Our target is 7,8-dihydroneopterin aldolase from Alteromonadaceae: MQQIFIEGLSVPTLIGVYDWERTQQTILIMDLLIDADLTQAMTSDDVNHTIDYAAVAECVKEIGAATSFELLEALSKAIVDALCARFPVQKLVLKIEKPGILPDAQKVGIQITHEVRA

We start from this antibody Fv, numbered sequentially along each chain: VH: QVQLVQSGAEVKKPGASVKVSCKASGYTFTDFYLNWMRQAPGQGLEWMGWINPKDGETTYADKFQGRVTFTLDTSISTAYMELSRLRSDDTAVYYCARAATPFVKGKLEYWGQGTLVTVSS VL: DVVMTQSPLSLPVTLGQPASISCRSSQSLTSKVGLIYLHWYLQKPGQSPQLLIYLAEYRASGVPDRFSGSGSGTDFTLKISRVEAEDVGVYYCMQDFGEPPTFGQGTKLEIK

Backbone model:
Amino acid sequence: MQQIFIEGLSVPTLIGVYDWERTQQTILIMDLLIDADLTQAMTSDDVNHTIDYAAVAECVKEIGAATSFELLEALSKAIVDALCARFPVQKLVLKIEKPGILPDAQKVGIQITHEVRA
Amino acid sequence: QVQLVQSGAEVKKPGASVKVSCKASGYTFTDFYLNWMRQAPGQGLEWMGWINPKDGETTYADKFQGRVTFTLDTSISTAYMELSRLRSDDTAVYYCARAATPFVKGKLEYWGQGTLVTVSS
Amino acid sequence: DVVMTQSPLSLPVTLGQPASISCRSSQSLTSKVGLIYLHWYLQKPGQSPQLLIYLAEYRASGVPDRFSGSGSGTDFTLKISRVEAEDVGVYYCMQDFGEPPTFGQGTKLEIK
Repeated sequence: MQQIFIEGLSVPTLIGVYDWERTQQTILIMDLLIDADLTQAMTSDDVNHTIDYAAVAECVKEIGAATSFELLEALSKAIVDALCARFPVQKLVLKIEKPGILPDAQKVGIQITHEVRA
Repeated sequence: QVQLVQSGAEVKKPGASVKVSCKASGYTFTDFYLNWMRQAPGQGLEWMGWINPKDGETTYADKFQGRVTFTLDTSISTAYMELSRLRSDDTAVYYCARAATPFVKGKLEYWGQGTLVTVSS
Repeated sequence: DVVMTQSPLSLPVTLGQPASISCRSSQSLTSKVGLIYLHWYLQKPGQSPQLLIYLAEYRASGVPDRFSGSGSGTDFTLKISRVEAEDVGVYYCMQDFGEPPTFGQGTKLEIK
């Protein structure tokens, strides 16, 4: 079982419940860890045998651009569902950070762990 | 609170032009596409086109190409739709609508109240 | 242009009963990343249209959870689990995947 990761992905989206959040995009910072069986790619050197991290990033950024959720939890579910439908994910850890929302904190966020059932 | 307030009803003769205004408030005007639709009496919605308020780039539906012009006055957060060479079948309620998401054209969340334009001889 | 076809065009419903409205597109509305660019609007009598459902399945802010959307490929459904008097009006599906954006013909929901 191998991991592909994307760290610090900038995802603009309309997110939050406050009036000022509903009138502008917020740039969220996302980290993804994806467990998948990449054994075949390790020997074949064939892009068709791995997870294309550029395609993963494109998927996440399109979801952010096209949606306007109130809760980070709802956004995270949409991302998890799309990635699992499109890529051979066995386990996904998604961390979403919303910078500058609390005065005494640098960031707040959520982390979701999703495992595909056997 | 996002608002789109349109100009009042108009009565025009065939061959004339009409200019409908759409004044926006409650958001950053240049961040969101504005769409124009119309709805003839008893009929469905018909898309006329959109304008990007940041740079004025427009796209018009083929049916209206050459007759419709979208313009802006960003100093007063107002968009305009001008339809020329009016025909009786241009009688409709005209709507402006803002996209829900910045820099995305569709997903029309906020609509003006509509402007009835009546074209009669 | 993508043709959007709604059925039924007229839908009389008894208060408290479920309702279902179908929308069919002449081509797929699904992006490479799996998002479905299909939206539902309600135009209540004498009002402007209001967004109900976006991207086939997500409720717009403030929309009651008795409304749900589903679909894939070219076939889409809006469901109301229990019709209330305030749900009367004309329902439109709309796509903005292809240019130009296009609307279905509308489905008039009435209380019988």

Every structure and binding outcome here is a computed prediction, and none has been measured.

We begin in CDR-H3, with heavy p.Ala100Leu. Predicted affinity: essentially unchanged from the starting design. Alanine only grazes target Leu14, whereas leucine rests against target Ser68. Meanwhile, heavy Lys107 loses its hydrogen bonds to target Ala66 and Ser68, and light Tyr37 comes off that alanine. Gain and losses may cancel, and the starting design remains the current lead.

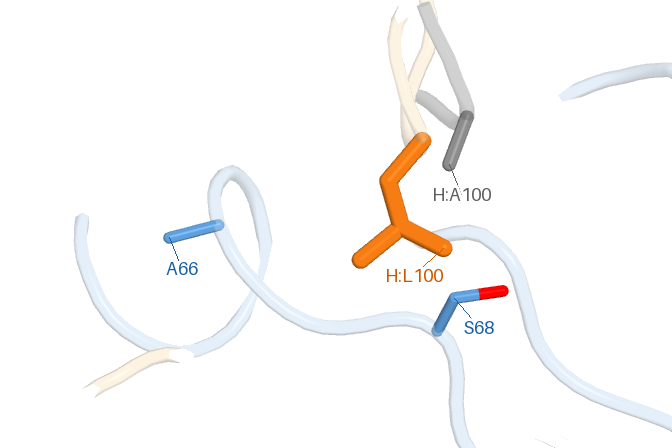
Heavy p.Ala100Leu, with the old side chain in gray, the new one in orange, and target Ala66 and Ser68 in blue. The close-ups each come from a single predicted structure, whose polar contacts are dashed; some don't hold up in repeat predictions, and the text doesn't count them.

Next comes light p.Val33Lys + p.Tyr54Asn. The model suggests that this pair leaves affinity far lower than before. Val33, in CDR-L1, sits against target Glu58, Cys59 and Glu62, while framework Tyr54 touches target Thr67 and hydrogen-bonds to the Ser68 backbone. The variant cannot be placed reliably on the target, and this step cannot tell us which mutation is responsible. We keep neither.

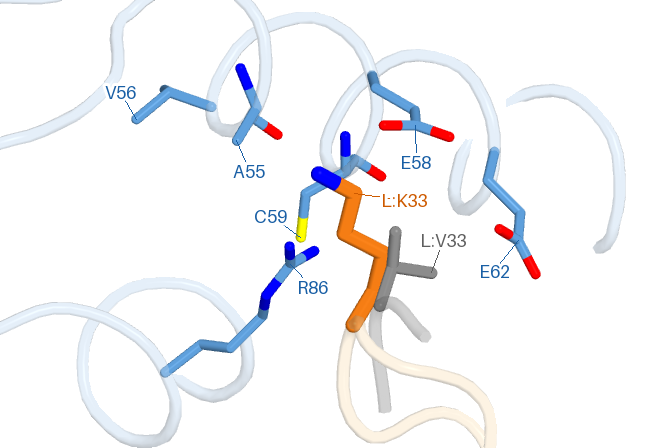
Light p.Val33Lys, laid onto the earlier design's pose, with target Glu58, Cys59 and Glu62.

The light p.Lys32Tyr variant is predicted to bind far less avidly than the current lead. This CDR-L1 lysine hydrogen-bonds to target Arg86 through its backbone, which tyrosine could also do, and the variant has no trustworthy pose to explain the drop. Perhaps a positive charge suits the neighbourhood of target Glu58. Lysine stays.

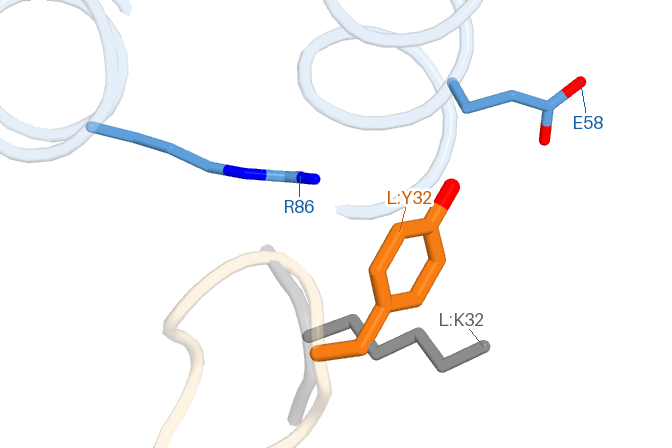
Light p.Lys32Tyr beside target Glu58 and Arg86.

Here's the takeaway for heavy p.Lys107Met + light p.Glu57Leu: predicted binding improves. In CDR-H3, methionine gives up lysine's hydrogen bonds and merely brushes target Ala66. Light position 57, in CDR-L2, has no stable contact before or after. Elsewhere, light Tyr37 leaves Ala66, but heavy Thr101 gains packing against target Leu14, and heavy Phe103 against target Glu62 and Ala65. CDR-H3 may be settling better, though we cannot credit either mutation alone. Both enter the current lead.

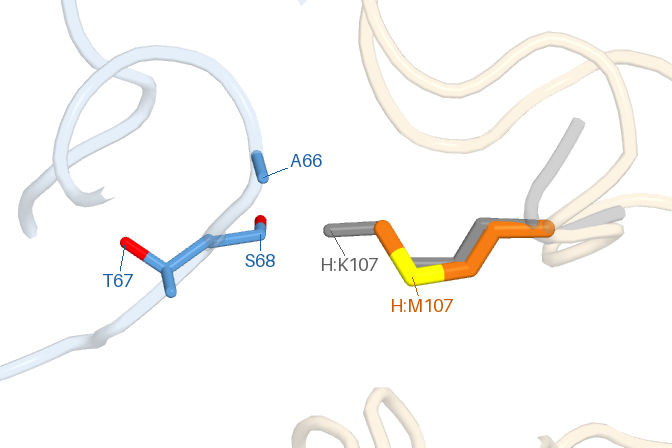
Heavy p.Lys107Met with target Ala66, Thr67 and Ser68.

Relative to the current lead, heavy p.Thr101Ser + p.Pro102Tyr weakens the modelled association. Serine keeps threonine's hydrogen bond to the target Ala65 backbone but loses the packing on Leu14, and tyrosine meets target Gln25 as proline does. The missing methyl group or the loss of proline's rigidity could outweigh contacts gained elsewhere, including a salt bridge from light Lys32 to target Glu58. We drop the pair.

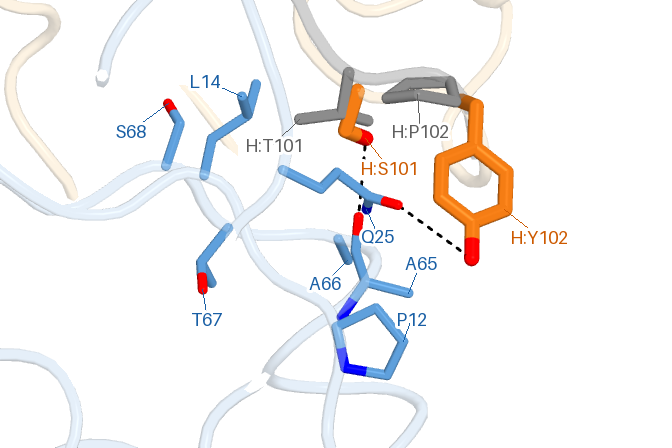
Heavy p.Thr101Ser + p.Pro102Tyr with target Leu14, Gln25 and Ala65.

Now take light p.Tyr54Gln. Expected affinity: level with the current lead. Glutamine loses the ring's packing against target Thr67 and Ser68 but still offers Ser68 a hydrogen bond. An aromatic ring therefore looks dispensable here, but with no gain, the current lead stands.

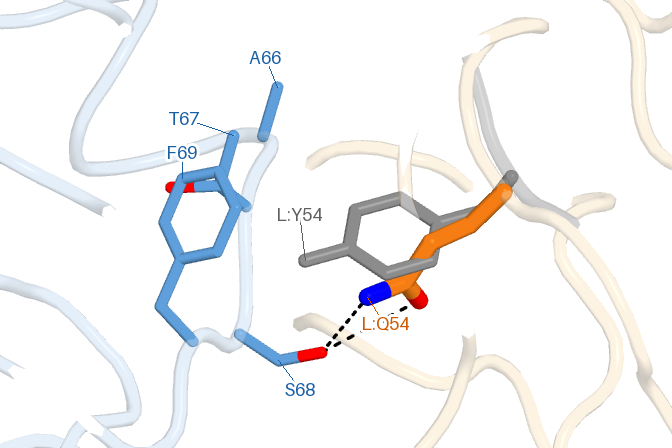
Light p.Tyr54Gln alongside target Thr67, Ser68 and Phe69.

The model suggests that heavy p.Phe32His + p.Phe103Leu leaves affinity about where it is. In CDR-H1, Phe32 only skims target Leu14 and Thr23, so histidine's lack of contact probably costs little. Heavy Leu103 lets go of target Glu62 but still covers Ala65 and Ala66, as another hydrophobic side chain might be expected to do. Neither mutation is retained.

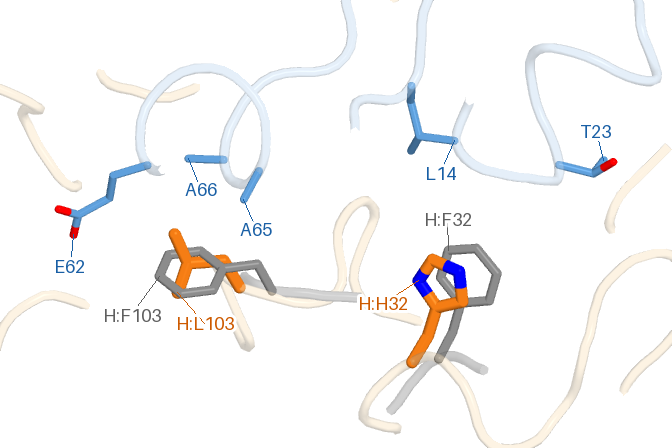
Heavy p.Phe32His + p.Phe103Leu with target Leu14, Thr23, Glu62, Ala65 and Ala66.

The heavy p.Thr101Leu + light p.Lys32Glu variant is expected to bind much less avidly than the current lead. Leucine lacks the hydroxyl that threonine offers the target Ala65 backbone. Glutamate reverses the charge of a residue that lightly touches target Arg86 and lies near acidic Glu58. Either could hurt, but without a dependable pose that is only inference. We discard both.

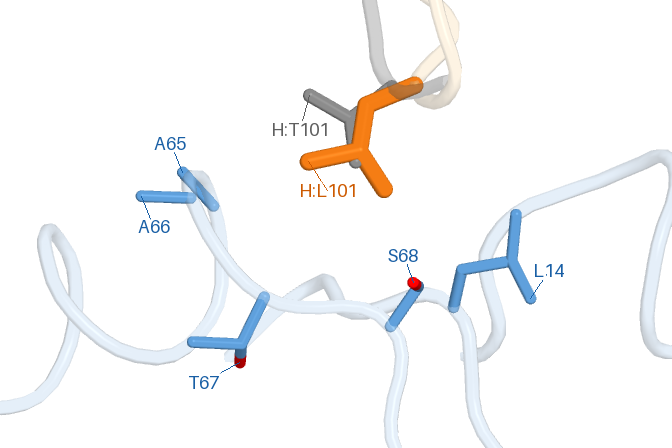
Heavy p.Thr101Leu near target Leu14, Ala65 and Ala66.

For light p.Val33Ile, the takeaway is that predicted binding deteriorates sharply. Isoleucine keeps valine's contacts with target Cys59 and Glu62 but trades Glu58 for Arg86, while light Tyr54 stops packing against target Ser68. These modest shifts don't explain so large a penalty for one extra carbon. We stay with valine.

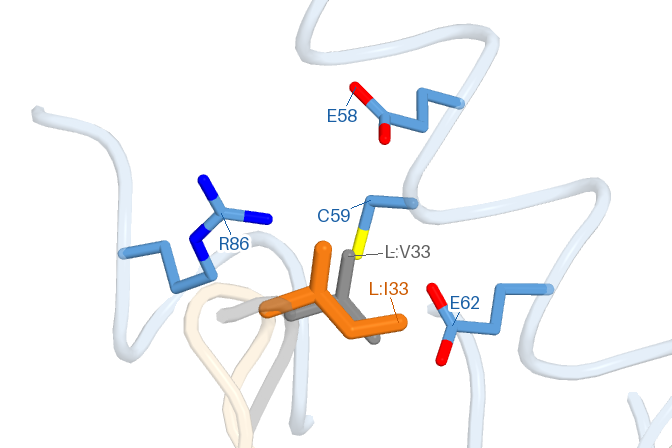
Light p.Val33Ile among target Glu58, Cys59, Glu62 and Arg86.

Compared with the current lead, heavy p.Gly26Asp + p.Val104Lys weakens the computed association. Position 26, in CDR-H1, hardly reaches target Thr23 either way. In CDR-H3, lysine exchanges valine's packing on target Ala66 for contact with Ala65 and a salt bridge to Glu62. However, heavy Phe103 loses those same partners, and heavy Thr101 loses target Leu14. The salt bridge may come at its neighbours' expense, and we leave the pair behind.

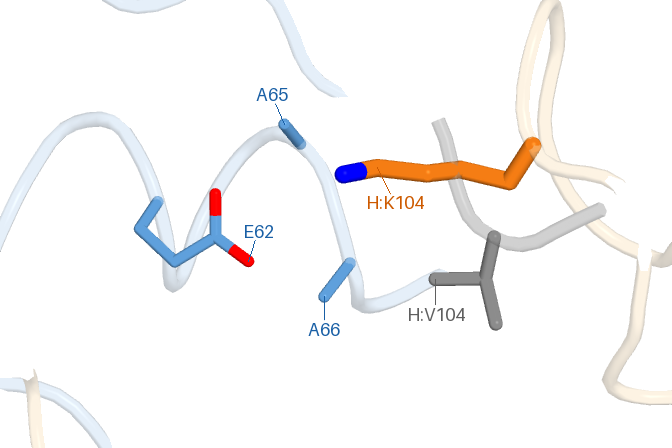
Heavy p.Val104Lys with target Glu62, Ala65 and Ala66.

Our next step is heavy p.Val104Trp + light p.Tyr37Asp. Predicted affinity: a steep decline from the current lead. No convincing pose emerges, so we reason from the old contacts. Tryptophan may be too bulky where valine meets target Ala66, and aspartate puts a negative charge where CDR-L1's tyrosine hydrogen-bonds to target Glu62. Neither goes forward.

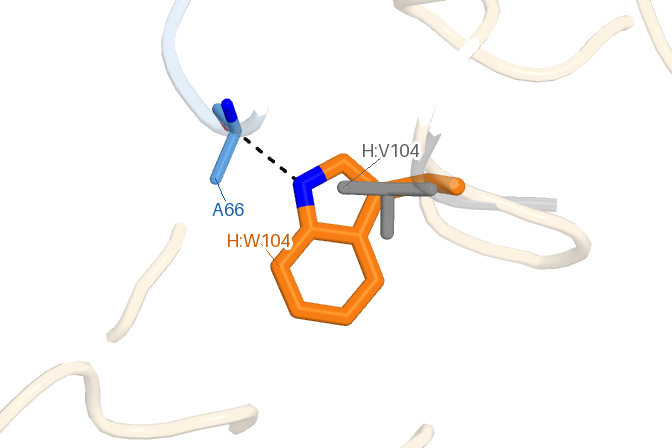
Heavy p.Val104Trp beside target Ala66.

The model suggests that heavy p.Phe103Gly + light p.Tyr54Asn leaves affinity higher than before. Glycine replaces the ring's packing with a backbone-to-backbone hydrogen bond to target Ala65, perhaps by letting the loop approach closely. Heavy Thr101 switches its hydrogen bond from that alanine to target Gln25 and leans on Ala66. Light Asn54 makes no lasting contact, and CDR-L2 sheds some packing. The mutations' shares are unresolved, and both join the current lead. Asparagine's acceptance here does cast suspicion on its earlier partner, light Lys33.

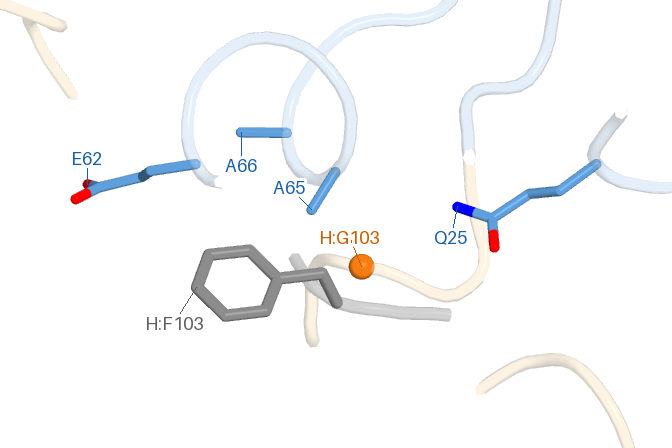
Heavy p.Phe103Gly with target Gln25, Glu62, Ala65 and Ala66.

The heavy p.Tyr33Ile + p.Gly103Lys variant is predicted to bind less avidly than the current lead. Heavy position 33, in CDR-H1, has no steady partner with either residue. Lysine lies against target Ala65 and Ala66, but glycine's backbone bond disappears, as do the bond from heavy Thr101 to target Gln25 and some CDR-H1 packing. Restoring a side chain may displace the loop, although an indirect effect of isoleucine is possible. We keep neither.

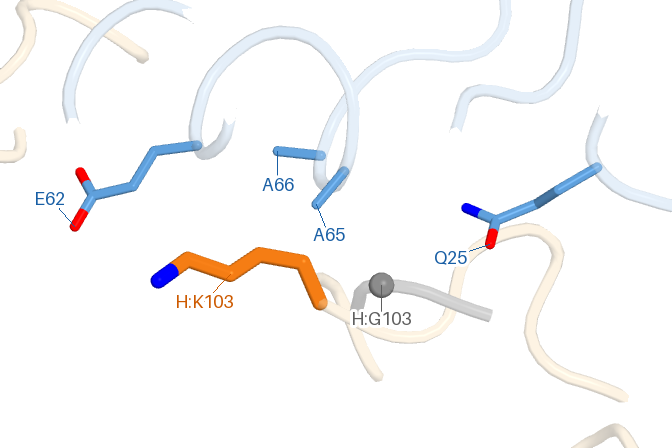
Heavy p.Gly103Lys with target Gln25, Ala65 and Ala66.

Here's the takeaway for heavy p.Tyr27Asn + p.Arg98Gln: modelled binding deteriorates severely. Tyr27, in CDR-H1, rests on target Thr23, while Arg98, at the base of CDR-H3, just grazes target Arg22. The variant's placement is uncertain, and such sparse contacts hardly account for the loss. One or both residues may support loop shape, and both stay.

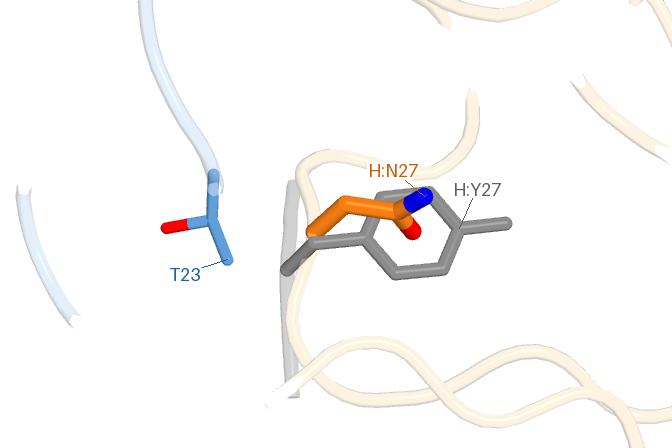
Heavy p.Tyr27Asn next to target Thr23.

Relative to the current lead, light p.Val33Trp strengthens the predicted association. Valine at this point touches target Cys59 and Glu62. Tryptophan keeps both and extends to target Ala55, Glu58 and Phe87. Remember isoleucine: extra hydrophobic bulk alone seems insufficient, so the benefit probably comes from the reach and flat face of the indole ring. This single mutation earns the credit and enters the current lead.

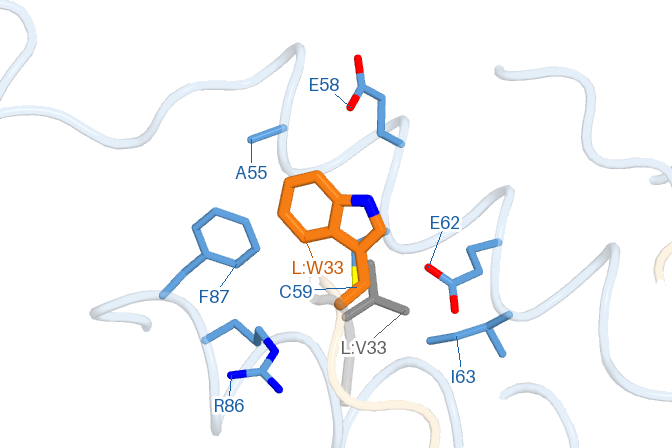
Light p.Val33Trp among target Ala55, Glu58, Cys59, Glu62 and Phe87.

Now consider heavy p.Tyr27Phe + light p.Tyr37Gln. Computed affinity: a decline from the current lead. Either ring at heavy position 27 only brushes target Thr23. Glutamine, however, loses tyrosine's hydrogen bond to target Glu62 and its packing on Ala66, and light Ser31 and Leu35 lose Glu62 too. That points toward the light mutation, without isolating it. We set the pair aside.

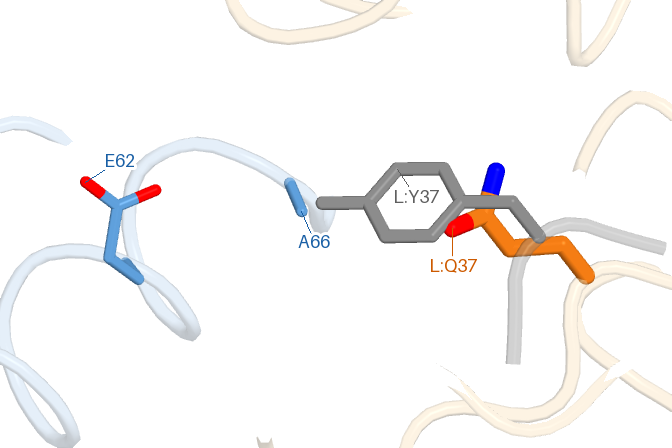
Light p.Tyr37Gln with target Glu62 and Ala66.

Our best design therefore carries heavy p.Phe103Gly + p.Lys107Met and light p.Val33Trp + p.Tyr54Asn + p.Glu57Leu. It is predicted to bind far better than the start, with moderate confidence in its interface.

Here is its sequence: VH: QVQLVQSGAEVKKPGASVKVSCKASGYTFTDFYLNWMRQAPGQGLEWMGWINPKDGETTYADKFQGRVTFTLDTSISTAYMELSRLRSDDTAVYYCARAATPGVKGMLEYWGQGTLVTVSS VL: DVVMTQSPLSLPVTLGQPASISCRSSQSLTSKWGLIYLHWYLQKPGQSPQLLINLALYRASGVPDRFSGSGSGTDFTLKISRVEAEDVGVYYCMQDFGEPPTFGQGTKLEIK

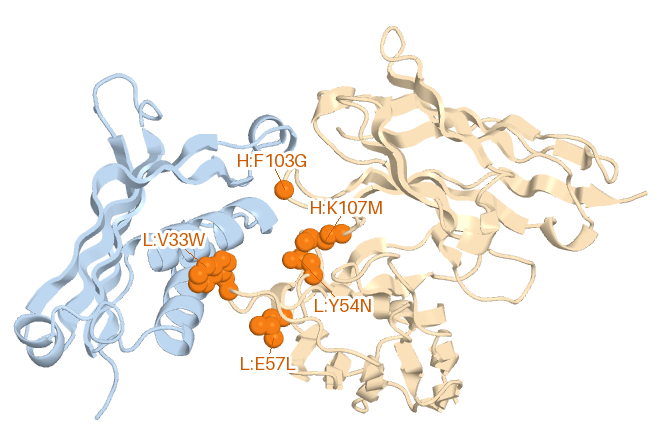
The whole final complex, with the target in pale blue, the binder in pale orange, and side chains that differ from the start as orange spheres.

So what does this target want? The predictions favor a CDR-L1 that covers the helix around target Glu62. That means a broad aromatic at light 33, hydrogen-bond donors at light Ser31 and Tyr37, hydrophobic packing from light Leu35, and lysine retained at light 32. In CDR-L2, light Leu55 and Tyr58 lie against target Ala66 and Phe69 respectively, and light Ser61 hydrogen-bonds to target Glu70.

On the heavy chain, they favor compact residues in CDR-H3: Thr101 to both pack and hydrogen-bond, Pro102 against target Gln25, and Val104 against target Ala66. Heavy Phe32 adds contact with target Leu14 and Thr23. Heavy Gly103 and Met107 and light Asn54 and Leu57 are supported only as parts of pairs, and glycine's backbone bond is not evident in the final model.

The predictions argue most directly against isoleucine at light 33 and tyrosine at light 32. More tentatively, they discourage replacing light Tyr37 or heavy Thr101, adding lysine at heavy 103 or 104, and gaining a salt bridge at the cost of neighbouring packing.